The target was the YjcQ protein from Lactobacillaceae.

Target sequence: MNDNDFFVVSYKILSYLKYCYENDKRVDPTILSEGMLSISNNQFLKTLKMLIDQGYIDGVYVKQTLDGMFVLNNRSKAAITMSGLDYLKNDRSMKEAFEQLGPVQKWLPIIK

Starting minibinder sequence: MRLLSRRAEREFRRLYRRIARILGGRASPRSIASIAYDHLVDAGYVPDRLLTRAELDYLVSLV

Computed backbone of the complex, before any changes:
Amino acid sequence: MNDNDFFVVSYKILSYLKYCYENDKRVDPTILSEGMLSISNNQFLKTLKMLIDQGYIDGVYVKQTLDGMFVLNNRSKAAITMSGLDYLKNDRSMKEAFEQLGPVQKWLPIIK
Amino acid sequence: MRLLSRRAEREFRRLYRRIARILGGRASPRSIASIAYDHLVDAGYVPDRLLTRAELDYLVSLV
Repeated sequence: MNDNDFFVVSYKILSYLKYCYENDKRVDPTILSEGMLSISNNQFLKTLKMLIDQGYIDGVYVKQTLDGMFVLNNRSKAAITMSGLDYLKNDRSMKEAFEQLGPVQKWLPIIK
Repeated sequence: MRLLSRRAEREFRRLYRRIARILGGRASPRSIASIAYDHLVDAGYVPDRLLTRAELDYLVSLV
């Protein structure tokens, strides 16, 4: 799968948030960014909004300004939900992404 | 318009430059400013609120 594939991006976001939950860490706003995921800002924000709207992520929100720019607020409060954990565990595309990328520590070596 | 205290401005510049270095140009100046602002919220320098485009452009101008 390509780096900009929706399921790859979703896996990266959700697996990082699962790591934060499991290790009692606040989300690092620098990590939860398009630059860290090597995708466009637009794709990052749209993917994040879809995951929020599905109920997989809460605590963070995406808003659109009057001039059409998307902004992200409250990054450090982003949290994976029970529904997000279930999706990450059981979804076929999430299992495929895990087989390709490995656990979060493998694809995101900046975390310690 | 003064969005940040002088102490918060110094910390904002430090964060902005660090984030820009880490992300290697893969994020726009506005995106980096937004990320730096979220770090300032976490550190208690500024309130947690949504910034306008003009406010983000102002923050970029400080660097």

All structures and outcomes here were predicted by computation, and none has been tested in an experiment.

Once Leu23→Ala/Ser31→Gly was introduced into the starting design, the predicted interaction weakened sharply. Leu23, in the binder's first helix, had rested against the target's Thr30, Gly35 and Met36, while Ser31, in the second helix, had hydrogen-bonded to the target's Glu34. Alanine has little of leucine's reach, and glycine has no hydroxyl and tends to loosen helices. The mutant could not be placed reliably on the target, and either change might have been responsible.

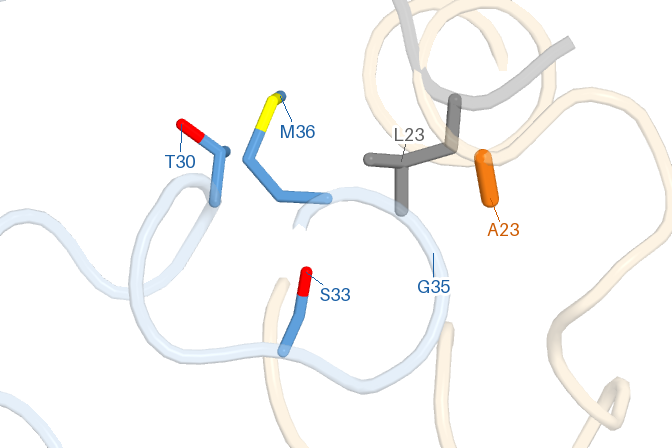
Leu23→Ala near the target's Thr30, Gly35 and Met36, with the old side chain in gray, the new one in orange and target residues in blue. Here and below, any dashes link polar atoms that lie close in one sampled model; a bond that most other predictions lack is treated as absent in the text.

Scoring Ile35→Val/Asp38→Asn suggested much poorer binding. Both positions lie in the second helix, where Ile35 had contacted the target's Pro29, Thr30 and Arg75, and Asp38 had touched Pro29 and formed a salt bridge with Arg75. No dependable binding mode emerged. Although the changes look conservative, together they trimmed a hydrophobic side chain and removed the negative charge facing an arginine.

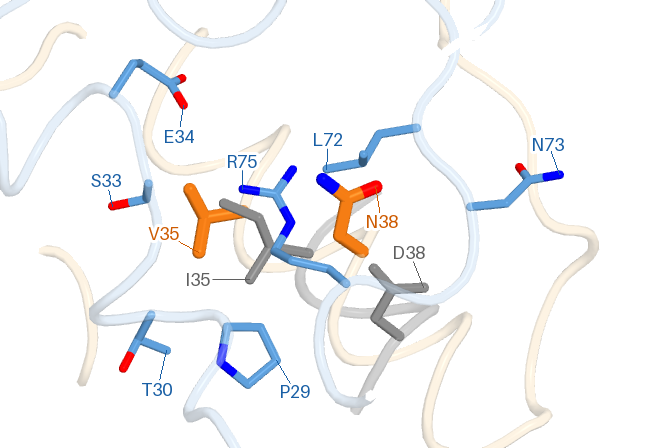
Ile35→Val/Asp38→Asn near the target's Pro29, Thr30 and Arg75.

With Arg26→Pro/Ile35→Tyr in the binder, binding was expected to weaken greatly. Arg26, in the loop after the first helix, had lain against the target's Gly35 and Ser38 and hydrogen-bonded to the latter. Proline cannot donate a hydrogen bond and restricts the backbone, while tyrosine may have been too large for the space Ile35 filled. The complex was too uncertain to distinguish these explanations.

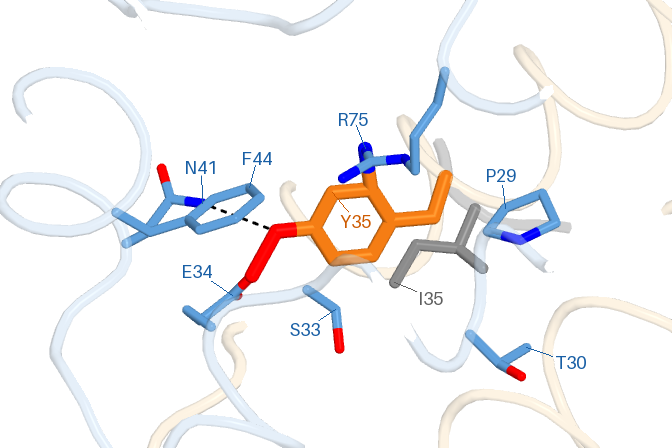
Ile35→Tyr near the target's Pro29, Thr30 and Arg75.

Once Leu23→Asp was introduced alone, the modelled interaction became far weaker, with no convincing arrangement of the two proteins. Leucine had covered the target's Thr30, Gly35 and Met36, a patch with no positive charge to offset a buried carboxylate. The position probably needed a nonpolar side chain.

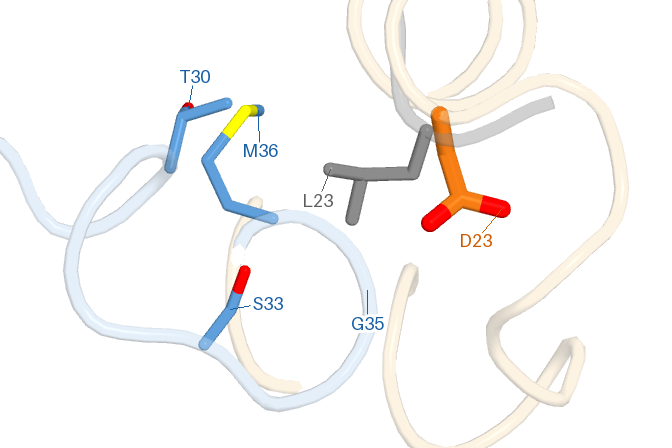
Leu23→Asp near the target's Thr30, Gly35 and Met36.

Scoring Ile35→Tyr/Leu50→Ala pointed to much poorer binding. Leu50, in the loop before the third helix, had touched the target's Lys63, Val71 and Asn73, which alanine would struggle to span. Again the binder found no reliable placement. Every mutant so far that replaced Ile35 had fared badly, though each also carried another change.

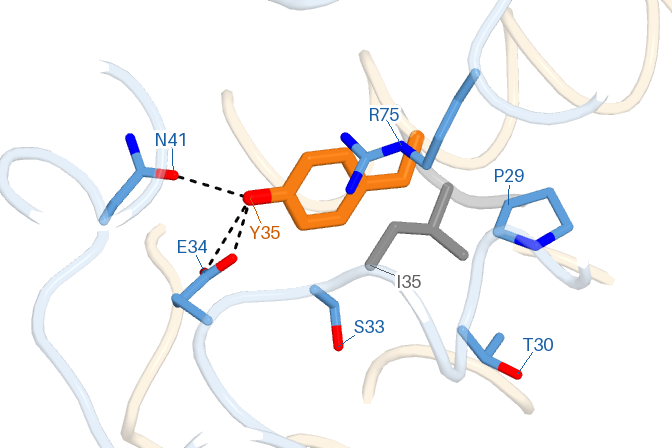
Ile35→Tyr near the target's Pro29, Thr30, Glu34 and Arg75.

With Ile19→Val/Arg49→Gln, binding was predicted to improve, and this mutant became the working design. Position 19, in the first helix, only grazed the target's Thr30 before and after, and loop position 49 likewise just brushed the target's Asn73. Elsewhere, the binder's Arg26 lost its packing against Ser38. These contacts did not explain the gain, and neither change could be credited separately.

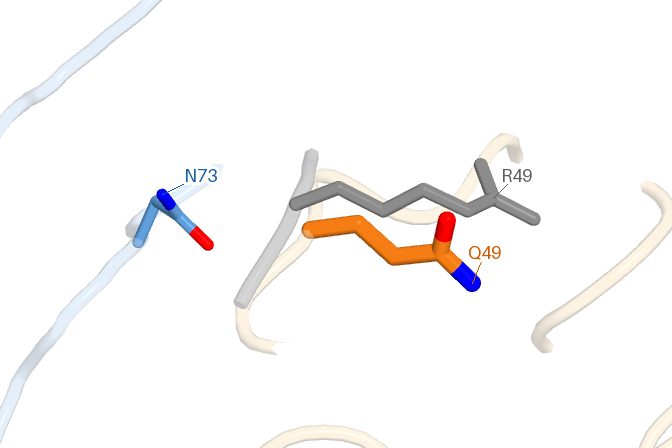
Arg49→Gln beside the target's Asn73.

Once Arg53→Tyr was added to that design, the predicted interaction stayed about the same, so the change was not kept. Arg53, in the third helix, had formed a salt bridge with the target's Asp67 and leaned on Met69. Tyrosine gave up the bridge but lay against Met69 and Val71, and the binder's Asp48 gained a hydrogen bond to Asn73. The new contacts may have offset the loss, or the bridge may have mattered little.

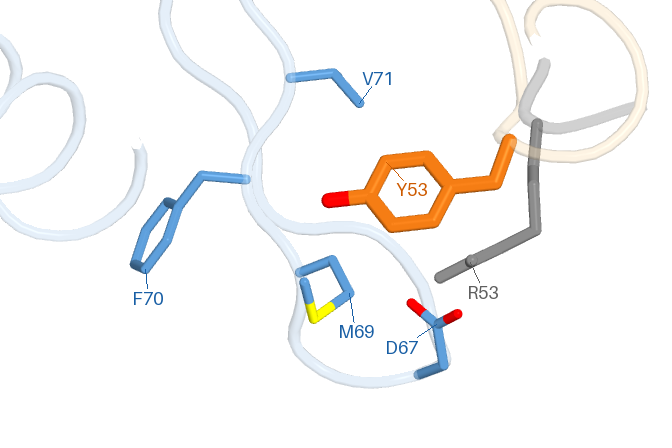
Arg53→Tyr near the target's Asp67, Met69 and Val71.

Scoring Arg53→Pro suggested essentially unchanged binding, and the working design stayed as it was. Proline lost both the salt bridge to the target's Asp67 and the contact with Met69, only skimming Val71. Since such different side chains served about equally well, position 53 probably contributed little in this setting.

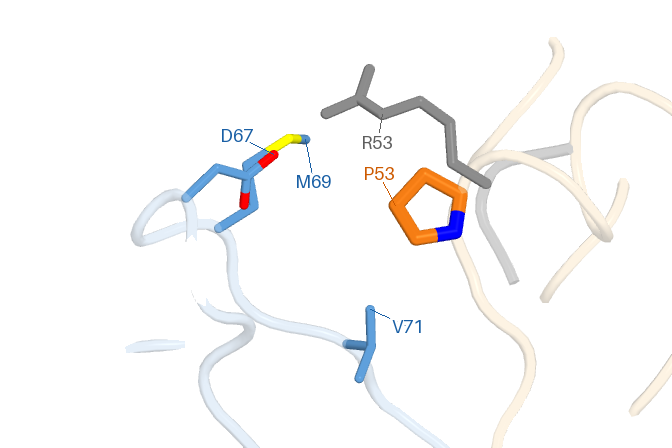
Arg53→Pro near the target's Asp67, Met69 and Val71.

With Leu23→Phe/Gln49→Glu, binding was expected to fall steeply, and no trustworthy complex formed. Phenylalanine kept position 23 hydrophobic, but its rigid ring may have fitted poorly against the target's Thr30, Gly35 and Met36. Glutamate added a charge where Gln49 had hardly met the target's Asn73. The earlier result with aspartate made position 23 the likelier culprit, without proving it.

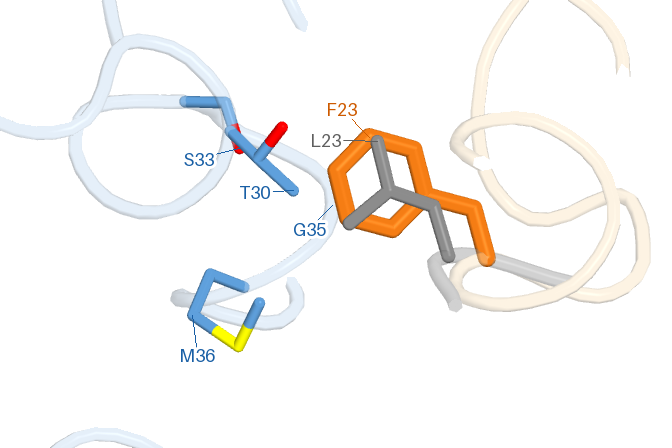
Leu23→Phe near the target's Thr30, Gly35 and Met36.

Once Gln49→Thr was introduced, the modelled interaction was little altered, and glutamine was retained. In place of a glancing contact, Thr49 made a backbone hydrogen bond with the target's Asn73, and the binder's Asp48 also bonded to that residue. Extra hydrogen bonds need not pay off, perhaps because exposed polar groups must give up water to form them.

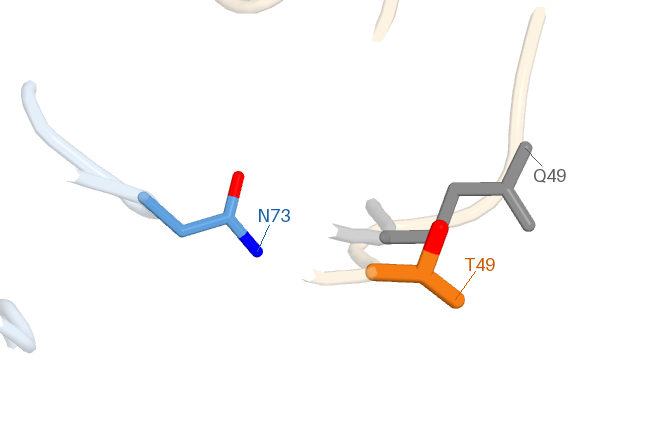
Gln49→Thr beside the target's Asn73.

Scoring Leu50→Pro/Arg53→Tyr suggested better binding, and both changes joined the working design. Pro50 kept leucine's contacts with the target's Val71 and Asn73 but let go of Lys63. Tyr53 stayed against Met69 without the salt bridge to Asp67, and the binder's Asp48 gained a hydrogen bond to the backbone of Asn74. Because tyrosine alone had been neutral, the gain seemed to depend on proline, by itself or with tyrosine. Its ring may have held the loop in a shape suited to the target's strand.

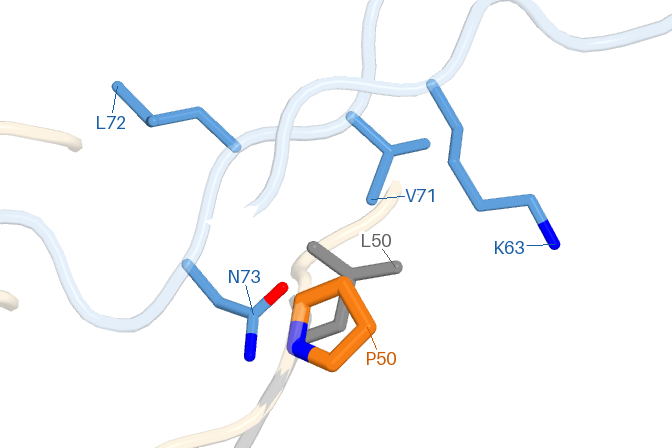
Leu50→Pro near the target's Lys63, Val71 and Asn73.

With Ser31→Phe/Ser34→Asp, binding was predicted to weaken severely, leaving the binder's position uncertain. These serines in the second helix had hydrogen-bonded to the target's Glu34 and Arg75, respectively. Phenylalanine replaced a small hydroxyl with a bulky ring that could not make the same bond. Aspartate might seem a natural partner for Arg75, but it also brought negative charge near the target's Glu34 and the binder's own Asp38. The two effects could not be separated.

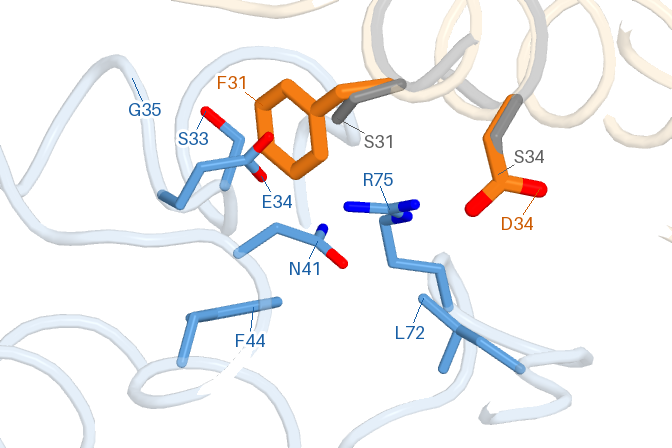
Ser31→Phe/Ser34→Asp, laid onto the earlier design's pose, near the target's Glu34 and Arg75.

Once Val60→Ala was introduced, the predicted interaction strengthened, and the change was carried forward. Neither side chain at this third-helix position made lasting contact with the target. Elsewhere, the binder's Asp48 gained a hydrogen bond to the target's Asn73, and Tyr53 gained one to the backbone of Phe70. The effect was presumably indirect: alanine favors helices more than valine does, and may have helped this end of the binder settle.

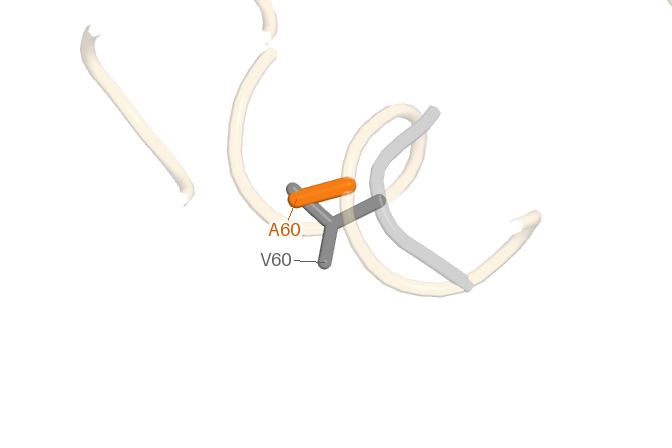
Val60→Ala, with no target residue close enough to be drawn.

Scoring Arg26→Met/Asp48→Tyr indicated much poorer binding. Met26 touched the target's Gly35 and Ser38 but lacked arginine's hydrogen bond to the Gly35 backbone. In the other loop, Tyr48 lay against the target's Asn74 and Lys77 but lost aspartate's hydrogen bonds to Asn73 and the Asn74 backbone. Packing apparently could not replace polar contacts at one or both sites.

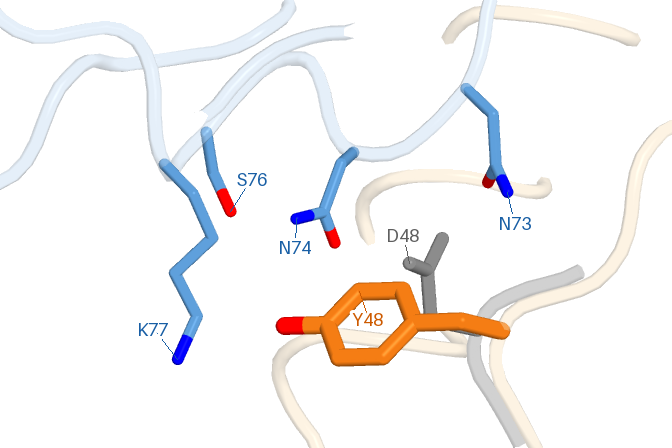
Asp48→Tyr near the target's Asn73, Asn74 and Lys77.

With Leu51→Ile, binding was expected to weaken considerably. This loop residue had only brushed the target's Val71 and Leu72, and isoleucine was similarly marginal beside Val71 and Asn73. However, the binder's Asp48 lost its hold on both Asn73 and Asn74, and new contacts from the binder's Arg26, Asp38 and Asp42 did not compensate. Isoleucine branches closer to the backbone, which may have reshaped the loop and displaced Asp48.

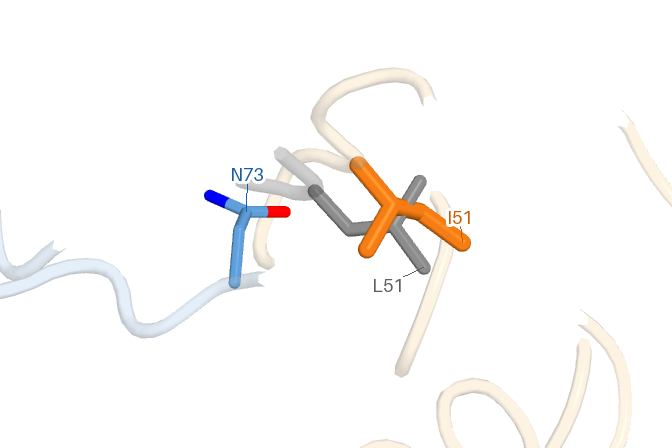
Leu51→Ile near the target's Asn73.

Once Ala27→Tyr/Pro50→Ala was introduced, the modelled interaction weakened markedly. Ala27, in the first loop, had scarcely reached the target's Glu34. Tyr27 took over the packing and backbone hydrogen bond at the target's Gly35, while the binder's Arg26 lost both. Ala50 still touched the target's Asn73 but no longer Val71, and lacked proline's stiffness. Disturbing either loop could have accounted for the drop.

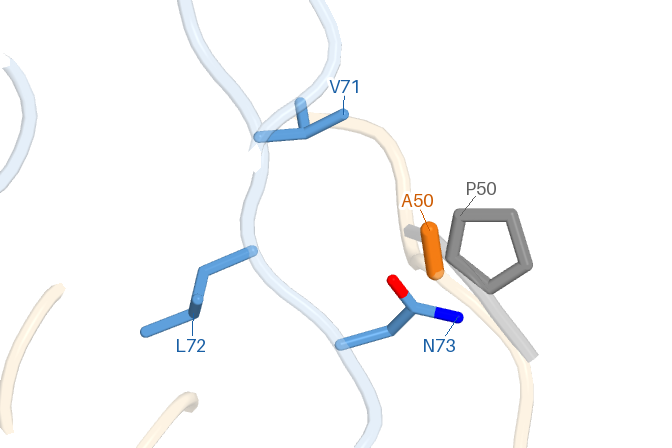
Pro50→Ala near the target's Val71 and Asn73.

Scoring Arg26→Asn/Asp48→Asn suggested roughly unchanged binding, so the pair was not adopted. Asn26 preserved both the packing and the backbone hydrogen bond at the target's Gly35. Asn48 hydrogen-bonded to the target's Asn74, though it lost aspartate's other contacts, including the bond to Asn73. Set beside the methionine and tyrosine pair, this implied that hydrogen bonding mattered more than charge at these positions.

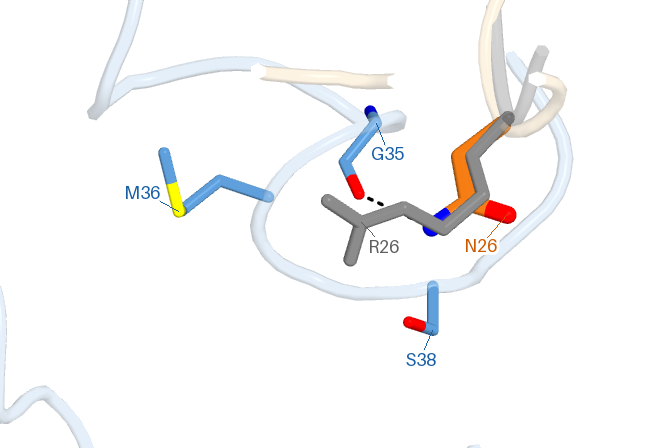
Arg26→Asn near the target's Gly35, Met36 and Ser38.

The best design overall carried Ile19→Val/Arg49→Gln/Leu50→Pro/Arg53→Tyr/Val60→Ala. It was predicted to bind far better than the starting design, with a confidently modelled interface.

Final sequence: MRLLSRRAEREFRRLYRRVARILGGRASPRSIASIAYDHLVDAGYVPDQPLTYAELDYLASLV

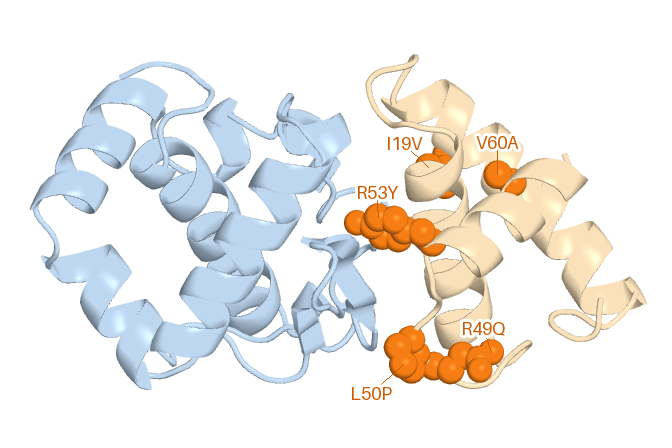
The final complex, with the target in pale blue, the binder in pale orange and side chains that differ from the start as orange spheres.

For this target, the predictions favored keeping a core of medium-sized aliphatic side chains: the binder's Ile22, Leu23 and Ile35, gathered around the target's Pro29, Thr30, Gly35 and Met36. Around that core, the binder's Ser31 bonded to Glu34, Ser34 and Asp38 to Arg75, His39 to Thr30, and Asp42 to the target's Arg26 and Ser76. Ile22, His39 and Asp42 were never varied, so their importance was inferred from contacts alone.

In the binder's loops, the predictions favored hydrogen-bonding residues at 26 and 48, facing the target's Gly35 and Asn74, along with proline at 50 against Val71 and Asn73, and leucine at 51. Positions 49 and 53 allowed some variety, and alanine was preferred to valine at 60, away from the interface. The clearest things to avoid were a negative charge at 23 and isoleucine at 51. On the weaker evidence of paired changes, the predictions also argued against resizing 23 or 35, replacing the serines at 31 and 34, neutralizing Asp38, or putting bulky rings at 27 or 48.